Changing a minibinder against a Gilvimarinus META domain-containing protein

The target was a META domain-containing protein from an unclassified Gilvimarinus, possibly just one domain of it.

Target sequence: MYRGIVFLACFILASCQLMDSGSTSDAGHTEADLAVLIAGTWQLESVGGNTVNPDLQAHLAFNSPSKLAGNSGCNQFVGRYSIDGNVLQIADNLATTRKMCLPGIMQIEQRLLQALQGQWRVEVVNDQLVFIDEHGKPQLQARKVIE

Starting binder: DEEELELARDNIDEAIEIAEDFIEYFAPGAPYTITIEEVEEEDGRRKARIRIRLRPGRNGRPAFQVNRRRQ

Predicted starting complex, target first:
Amino acid sequence: MYRGIVFLACFILASCQLMDSGSTSDAGHTEADLAVLIAGTWQLESVGGNTVNPDLQAHLAFNSPSKLAGNSGCNQFVGRYSIDGNVLQIADNLATTRKMCLPGIMQIEQRLLQALQGQWRVEVVNDQLVFIDEHGKPQLQARKVIE
Amino acid sequence: DEEELELARDNIDEAIEIAEDFIEYFAPGAPYTITIEEVEEEDGRRKARIRIRLRPGRNGRPAFQVNRRRQ
């Protein structure tokens, strides 16, 4: 009874053919507009390397095609955005309320407002939104609010 | 409840749009009065800021008031 050598060759071929979907991310993602992917409300999870307490209910919302709004955990804000490819541009017209909160909350607000200016490479993977700087470092992370 | 927004820009038309965006998101359908003021920076260099005051209205007609410093 002779067995067992044929197993190796089948594994190698099967692995290569199962990776034919490797181009789906480019083709499928190119068809999906970033504006559609970021639309809606996103609960802030981290900003500037700081974890955000979910009880603050800090969030940002992208209301297509150009309106940005949200809450920093302390103050409300509104502004405008535009998208070019996978790059998000925040307009320099962001307006905020001016309430005073505890120092730790104000620190989160300051970091969020710093992230809500200029331009960012943006990625959406499943229900997570990430702003990525020019060095590839994430500077903001948020999770889609599912009602 | 009065809300006050600060915008570091000197464009009145843009300030009106931003104020309307604020009301649309945070108080949709509520009557409001919008007052827009230009303010001068303290350091003496003219960098106009726009302060936006949003007051709850009641009588069904929105009112706009623009206060600006002329120079």

All structures and binding effects described here were computed, and none was measured.

Step 1. The changes were L7→F/E17→A. L7, on the binder's first strand, had packed against target N93 and A95, while E17, on its first helix, had formed a salt bridge with target R80. With this pair, the predicted complex stayed about as stable as before. F7 kept the leucine's partners, A17 hardly reached R80, and binder R9 lost its salt bridge to target D92. Position 7 apparently had room for a ring, and the E17 bridge seemed dispensable, though opposing effects could have cancelled. The starting design remained the template, the best design so far.

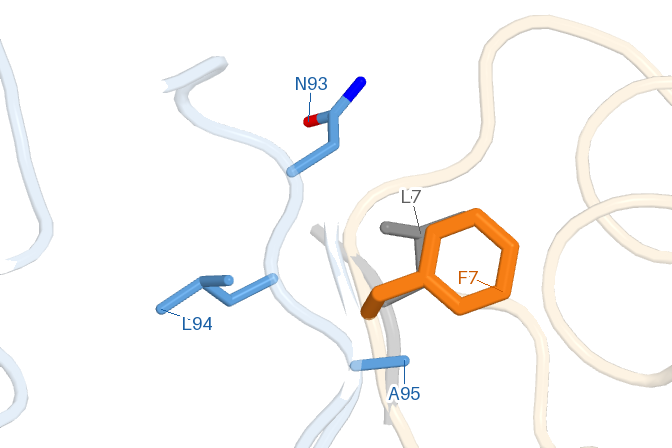
L7→F beside target N93, L94 and A95, with the old side chain in gray, the new one in orange and target residues in blue. In every panel, a dashed line is a polar contact in that particular model; the discussion ignores those that don't recur across predictions.

Step 2. Next came E6→N/Y25→F. Binder E6, on the first strand, had made a backbone hydrogen bond to target T96 and a salt bridge to R98. Y25, on the helix, had hydrogen-bonded to target H59 and packed on A61 and A69. This binder was a weaker predicted hit than the template and was dropped. N6 kept the backbone bond but lost the bridge, and F25 shifted onto target N63, K67, L68 and A69. Each change removed a polar contact, so either could have been responsible.

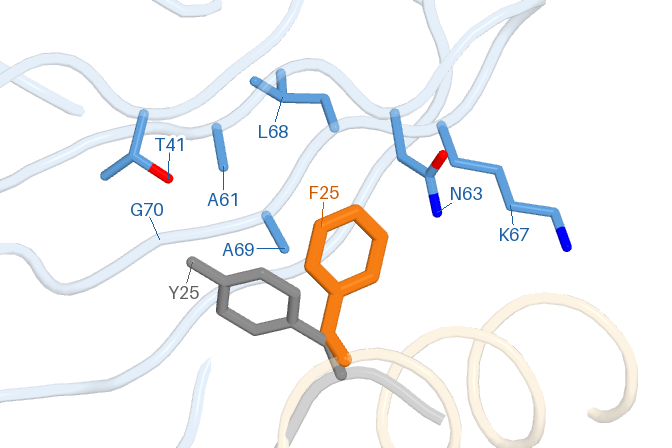
Y25→F with target A61, N63, K67, L68 and A69 among the residues around it.

Step 3. D21→N altered a binder helix residue that had formed salt bridges with target K67 and R80. According to the prediction, it made the binder worse at holding the target, so it was not kept. N21 still rested against K67 but made no salt bridge. Asparagine is nearly the same size as aspartate, which pointed to the negative charge as the useful feature between these basic residues.

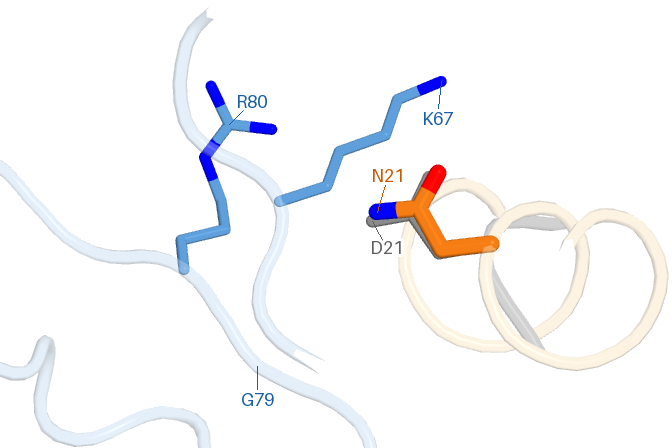
D21→N near target K67, G79 and R80.

Step 4. D21→T/F22→H changed that same aspartate along with its helix neighbor, which had packed on target Q76, V78 and T97. When both went into the binder, predicted affinity fell sharply, and the template stayed. The binder could no longer be placed reliably, so there were no new contacts to interpret. Losing the charge while making a hydrophobic ring more polar was a plausible cause, but the shares could not be separated.

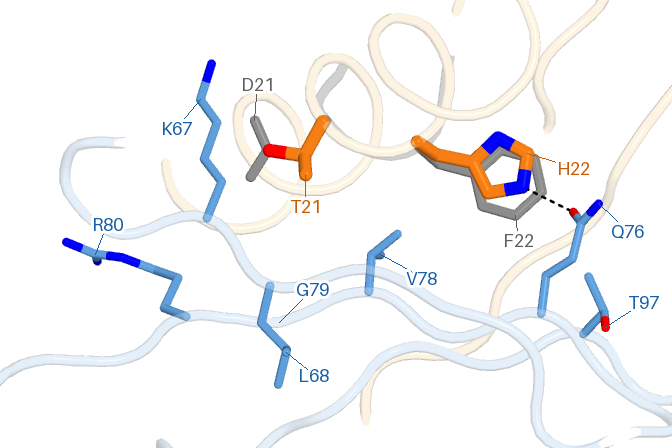
D21→T/F22→H with target K67, Q76, V78, R80 and T97 among the residues shown.

Step 5. E4→I replaced a residue on the binder's first strand that had only grazed target T96, T97 and R98. Relative to the template, predicted binding improved, and this design took its place. I4 was just as peripheral, so the contacts did not explain the gain. Isoleucine favors β-strands and may have steadied the stretch that paired with the target.

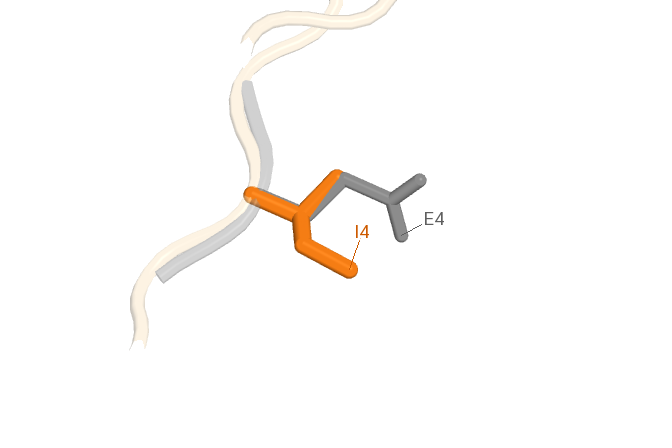
E4→I, with no target residue near enough to be drawn.

Step 6. A8→K/T33→S changed residues on the binder's first and second strands, neither of which had made steady contact with the target. Predicted binding with the pair improved, and both joined I4 in the new template. K8 just reached target D92, while S33 stayed out of contact. A lysine near that aspartate could have added some attraction, but neither change was tested alone.

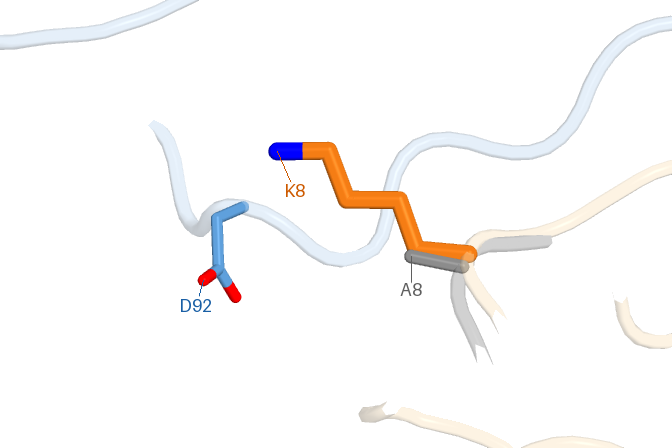
A8→K near target D92.

Step 7. E3→D shortened a residue on the binder's first strand that had only brushed target Q76 and T97. Owing to this change, the modelled complex weakened greatly, and E3 was retained. D3 made the same faint contacts, but binder loop residue N11 lost the hydrogen bond to the target D92 backbone and the packing on N93 that it had in the template. The local contacts offered no explanation. Aspartate is a poor strand former and may have unsettled this segment.

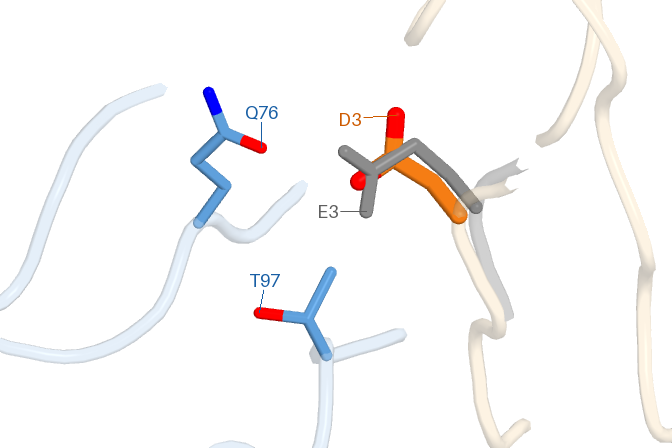
E3→D beside target Q76 and T97.

Step 8. L5→V/L7→I exchanged the leucines of the binder's first strand. L5 had packed on target A95, T96 and T97, and L7 on N93 and A95. The resulting binder was a much weaker predicted hit and was discarded. V5 kept its partners, but I7 lost N93, and binder N11 again came away from target D92 and N93. Both replacements suit strands, so shape was the likelier problem: side chains that branch next to the backbone may have fitted this target loop poorly.

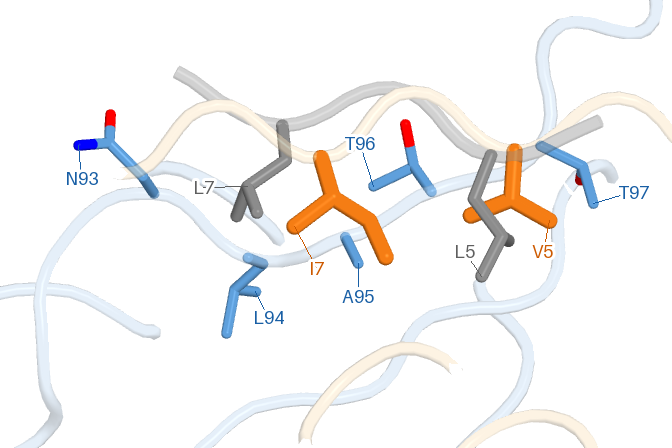
L5→V/L7→I along target N93 through T97.

Step 9. The changes were E6→K/K47→Q. Binder E6 had been bridging to target R98, and K47, on the binder's third strand, had sat near that same positive charge. The prediction had this binder holding the target less well, so the template was unchanged. Q47 made no steady contact, which removed one unfavorable charge pairing, but K6 created another with R98 while keeping the backbone bond to T96. Trading a salt bridge for repulsion probably outweighed any relief at position 47.

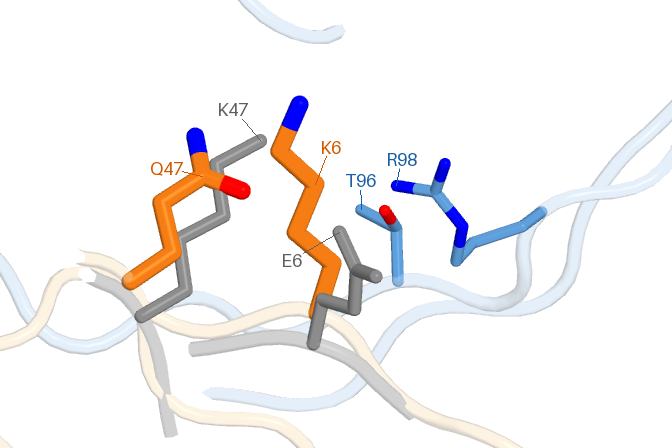
E6→K/K47→Q with target T96 and R98.

Step 10. I18→Y enlarged a binder helix residue that, in this template, had packed on target N93. With tyrosine put in, predicted affinity fell, and the change was left out. Y18 lay against target V78 and A95 instead, and binder N11 lost its hydrogen bond to the D92 backbone. The larger ring may have disturbed the fit around D92 and N93.

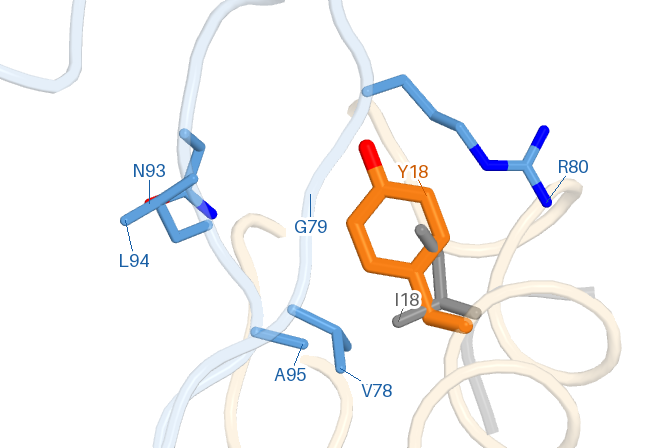
I18→Y among target V78, G79, R80, N93, L94 and A95.

Step 11. I18→V trimmed the same isoleucine, the helix residue resting on target N93. Compared with the template, computed binding deteriorated, and I18 stayed. V18 made only glancing contact with target V78, N93 and A95. Since both a larger and a smaller residue had lost the N93 packing, the space seemed to suit something of isoleucine's size.

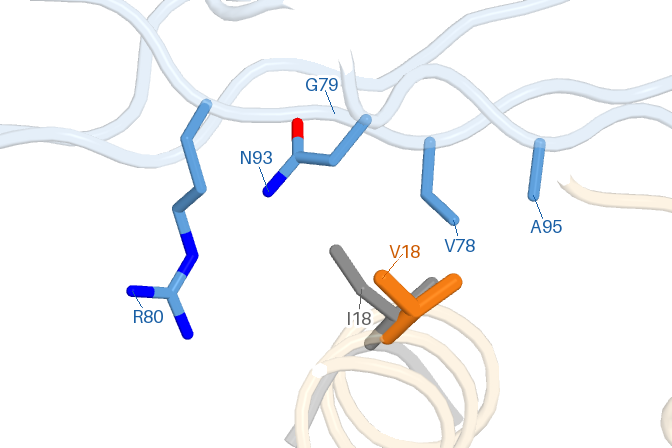
I18→V with target V78, G79, R80, N93 and A95.

Step 12. Y25→F was now tried alone, removing the hydroxyl from the binder residue that had hydrogen-bonded to target H59 and packed on A61 and A69. Predicted binding worsened greatly, and the tyrosine was kept. As in step 2, the ring left H59 and A61 and settled on N63, K67, L68 and A69. The hydroxyl likely anchored the ring in place, and the new packing did not make up for it.

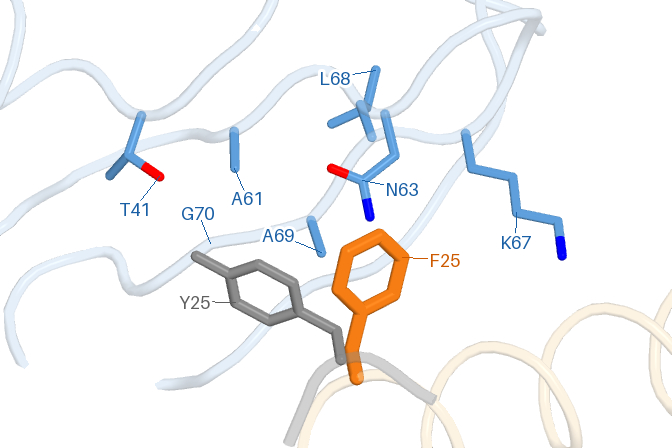
Y25→F amid target T41, A61, N63 and K67 through G70.

Step 13. N11→R changed the binder loop residue that had hydrogen-bonded to the target D92 backbone and packed on N93. With arginine there, the predicted complex was about as strong as before, so the template kept N11. R11 preserved those contacts and added packing on D92, and binder E17 recovered the salt bridge to target R80 that had lapsed in the template. The arginine formed no salt bridge with D92, which may be why its charge brought no clear benefit.

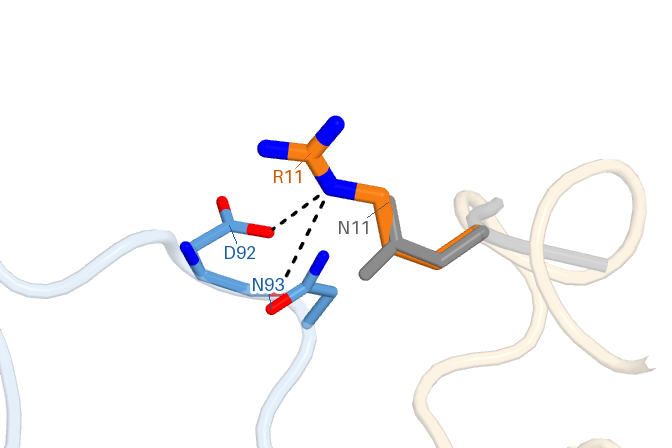
N11→R beside target D92 and N93.

Step 14. I4→E/F22→Y restored the original glutamate at a binder position that had only skimmed target T96 through R98, and added a hydroxyl to the ring that had packed on Q76, V78 and T97. This binder was predicted to be a comparable hit and did not replace the template. E4 remained peripheral, while Y22 kept the packing and gained a hydrogen bond to Q76. That bond might have offset undoing step 5, but Y22 was never tested alone.

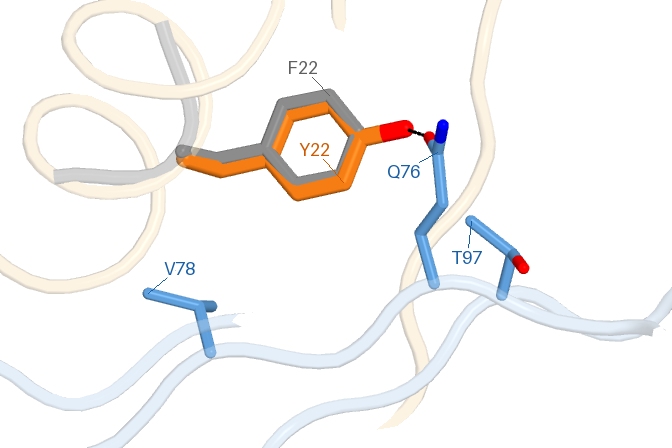
F22→Y against target Q76, V78 and T97.

Step 15. Y25→D/F26→W replaced adjacent rings on the binder's helix. Y25 had engaged target H59, A61 and A69, and F26 had packed on G70 and Q76. By the prediction, the pair made the binder far worse at holding the target, and it was dropped. No dependable bound arrangement emerged. Aspartate probably could neither reach H59 nor cover the alanines, and tryptophan may have been too bulky, though neither effect was isolated.

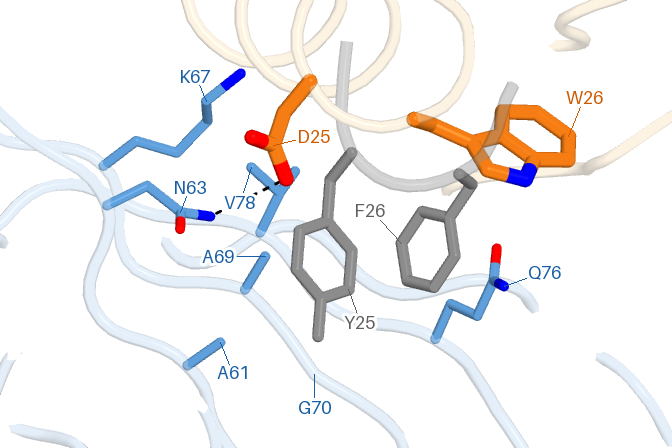
Y25→D/F26→W with target A61, A69, G70 and Q76 among the residues drawn.

Step 16. The changes were L7→E/E17→Q. Binder L7 had packed on target N93 and A95, and E17 had been only loosely in touch with R80. Once these were put in, predicted affinity dropped steeply, so neither was carried forward. Q17 packed on R80, while E7 left the leucine's site and formed a salt bridge with target R98. Binder E6 lost both R98 and its backbone bond to T96. The new glutamate may have competed for the arginine and pulled the strand out of alignment.

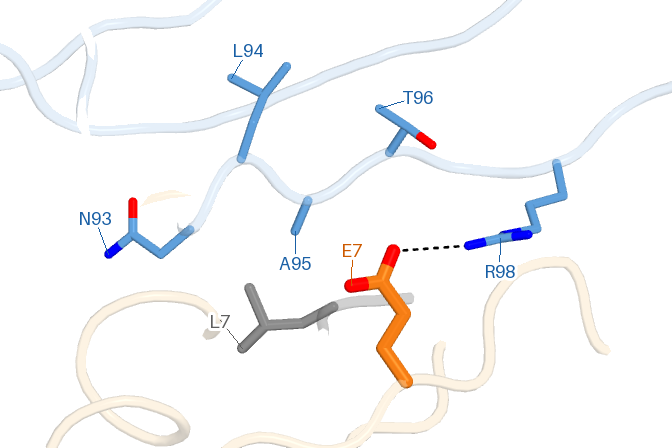
L7→E with target N93 through T96 and R98.

Step 17. N11→H returned to the binder loop residue that had held the target D92 backbone and leaned on N93. Against the template, predicted binding improved, and the histidine was kept. H11 retained those contacts, packed on D92 and made a further hydrogen bond to it, while binder E17 regained its bridge to target R80. Arginine had also provided that packing and bridge without a gain, so the added hydrogen bond was the likeliest reason.

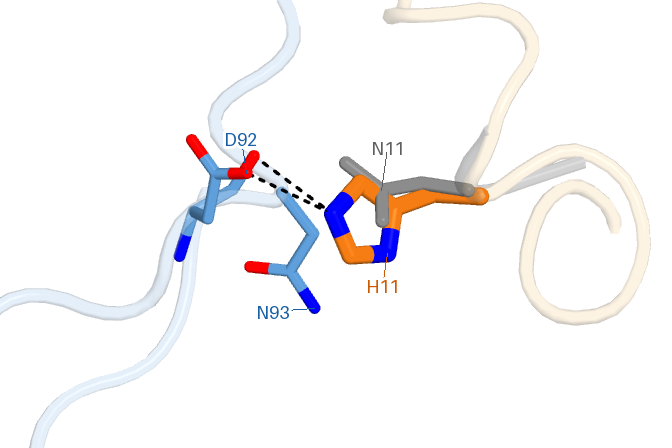
N11→H beside target D92 and N93.

The best design overall came from step 17 and carried E4→I/A8→K/N11→H/T33→S. It was predicted to bind far better than the starting design, with a confidently modelled interface in which binder K8 now formed a salt bridge with target D92.

Final binder: DEEILELKRDHIDEAIEIAEDFIEYFAPGAPYSITIEEVEEEDGRRKARIRIRLRPGRNGRPAFQVNRRRQ

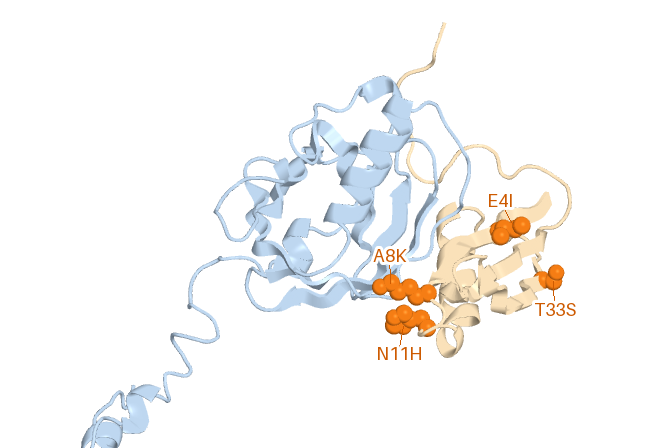
The final complex, with the target in pale blue, the binder in pale orange and side chains that differ from the start as orange spheres.

For this target, the predictions favored a binder strand laid along the N93 to R98 loop. Glutamate at binder position 6 supplied a backbone bond to T96 and a salt bridge to R98, flanked by leucines at 5 and 7. Phenylalanine appeared tolerable at 7, whereas the pairs that put glutamate or β-branched residues at these leucine positions fared badly. Glutamate was preferred to aspartate at 3, and isoleucine to glutamate at 4, despite little direct contact. Target D92 was best met by histidine at 11, with lysine at 8 a possible help.

On the binder's helix, the predictions favored isoleucine at 18 against target N93, a negative charge at 21 between K67 and R80, phenylalanine or perhaps tyrosine at 22 over V78, and tyrosine at 25 to reach H59. F26 against G70 and Q76, and E24 bridging to K67, completed that face, though their separate contributions were untested. The predictions argued against removing the Y25 hydroxyl, neutralizing D21, resizing I18 or putting a positive charge at position 6, next to target R98.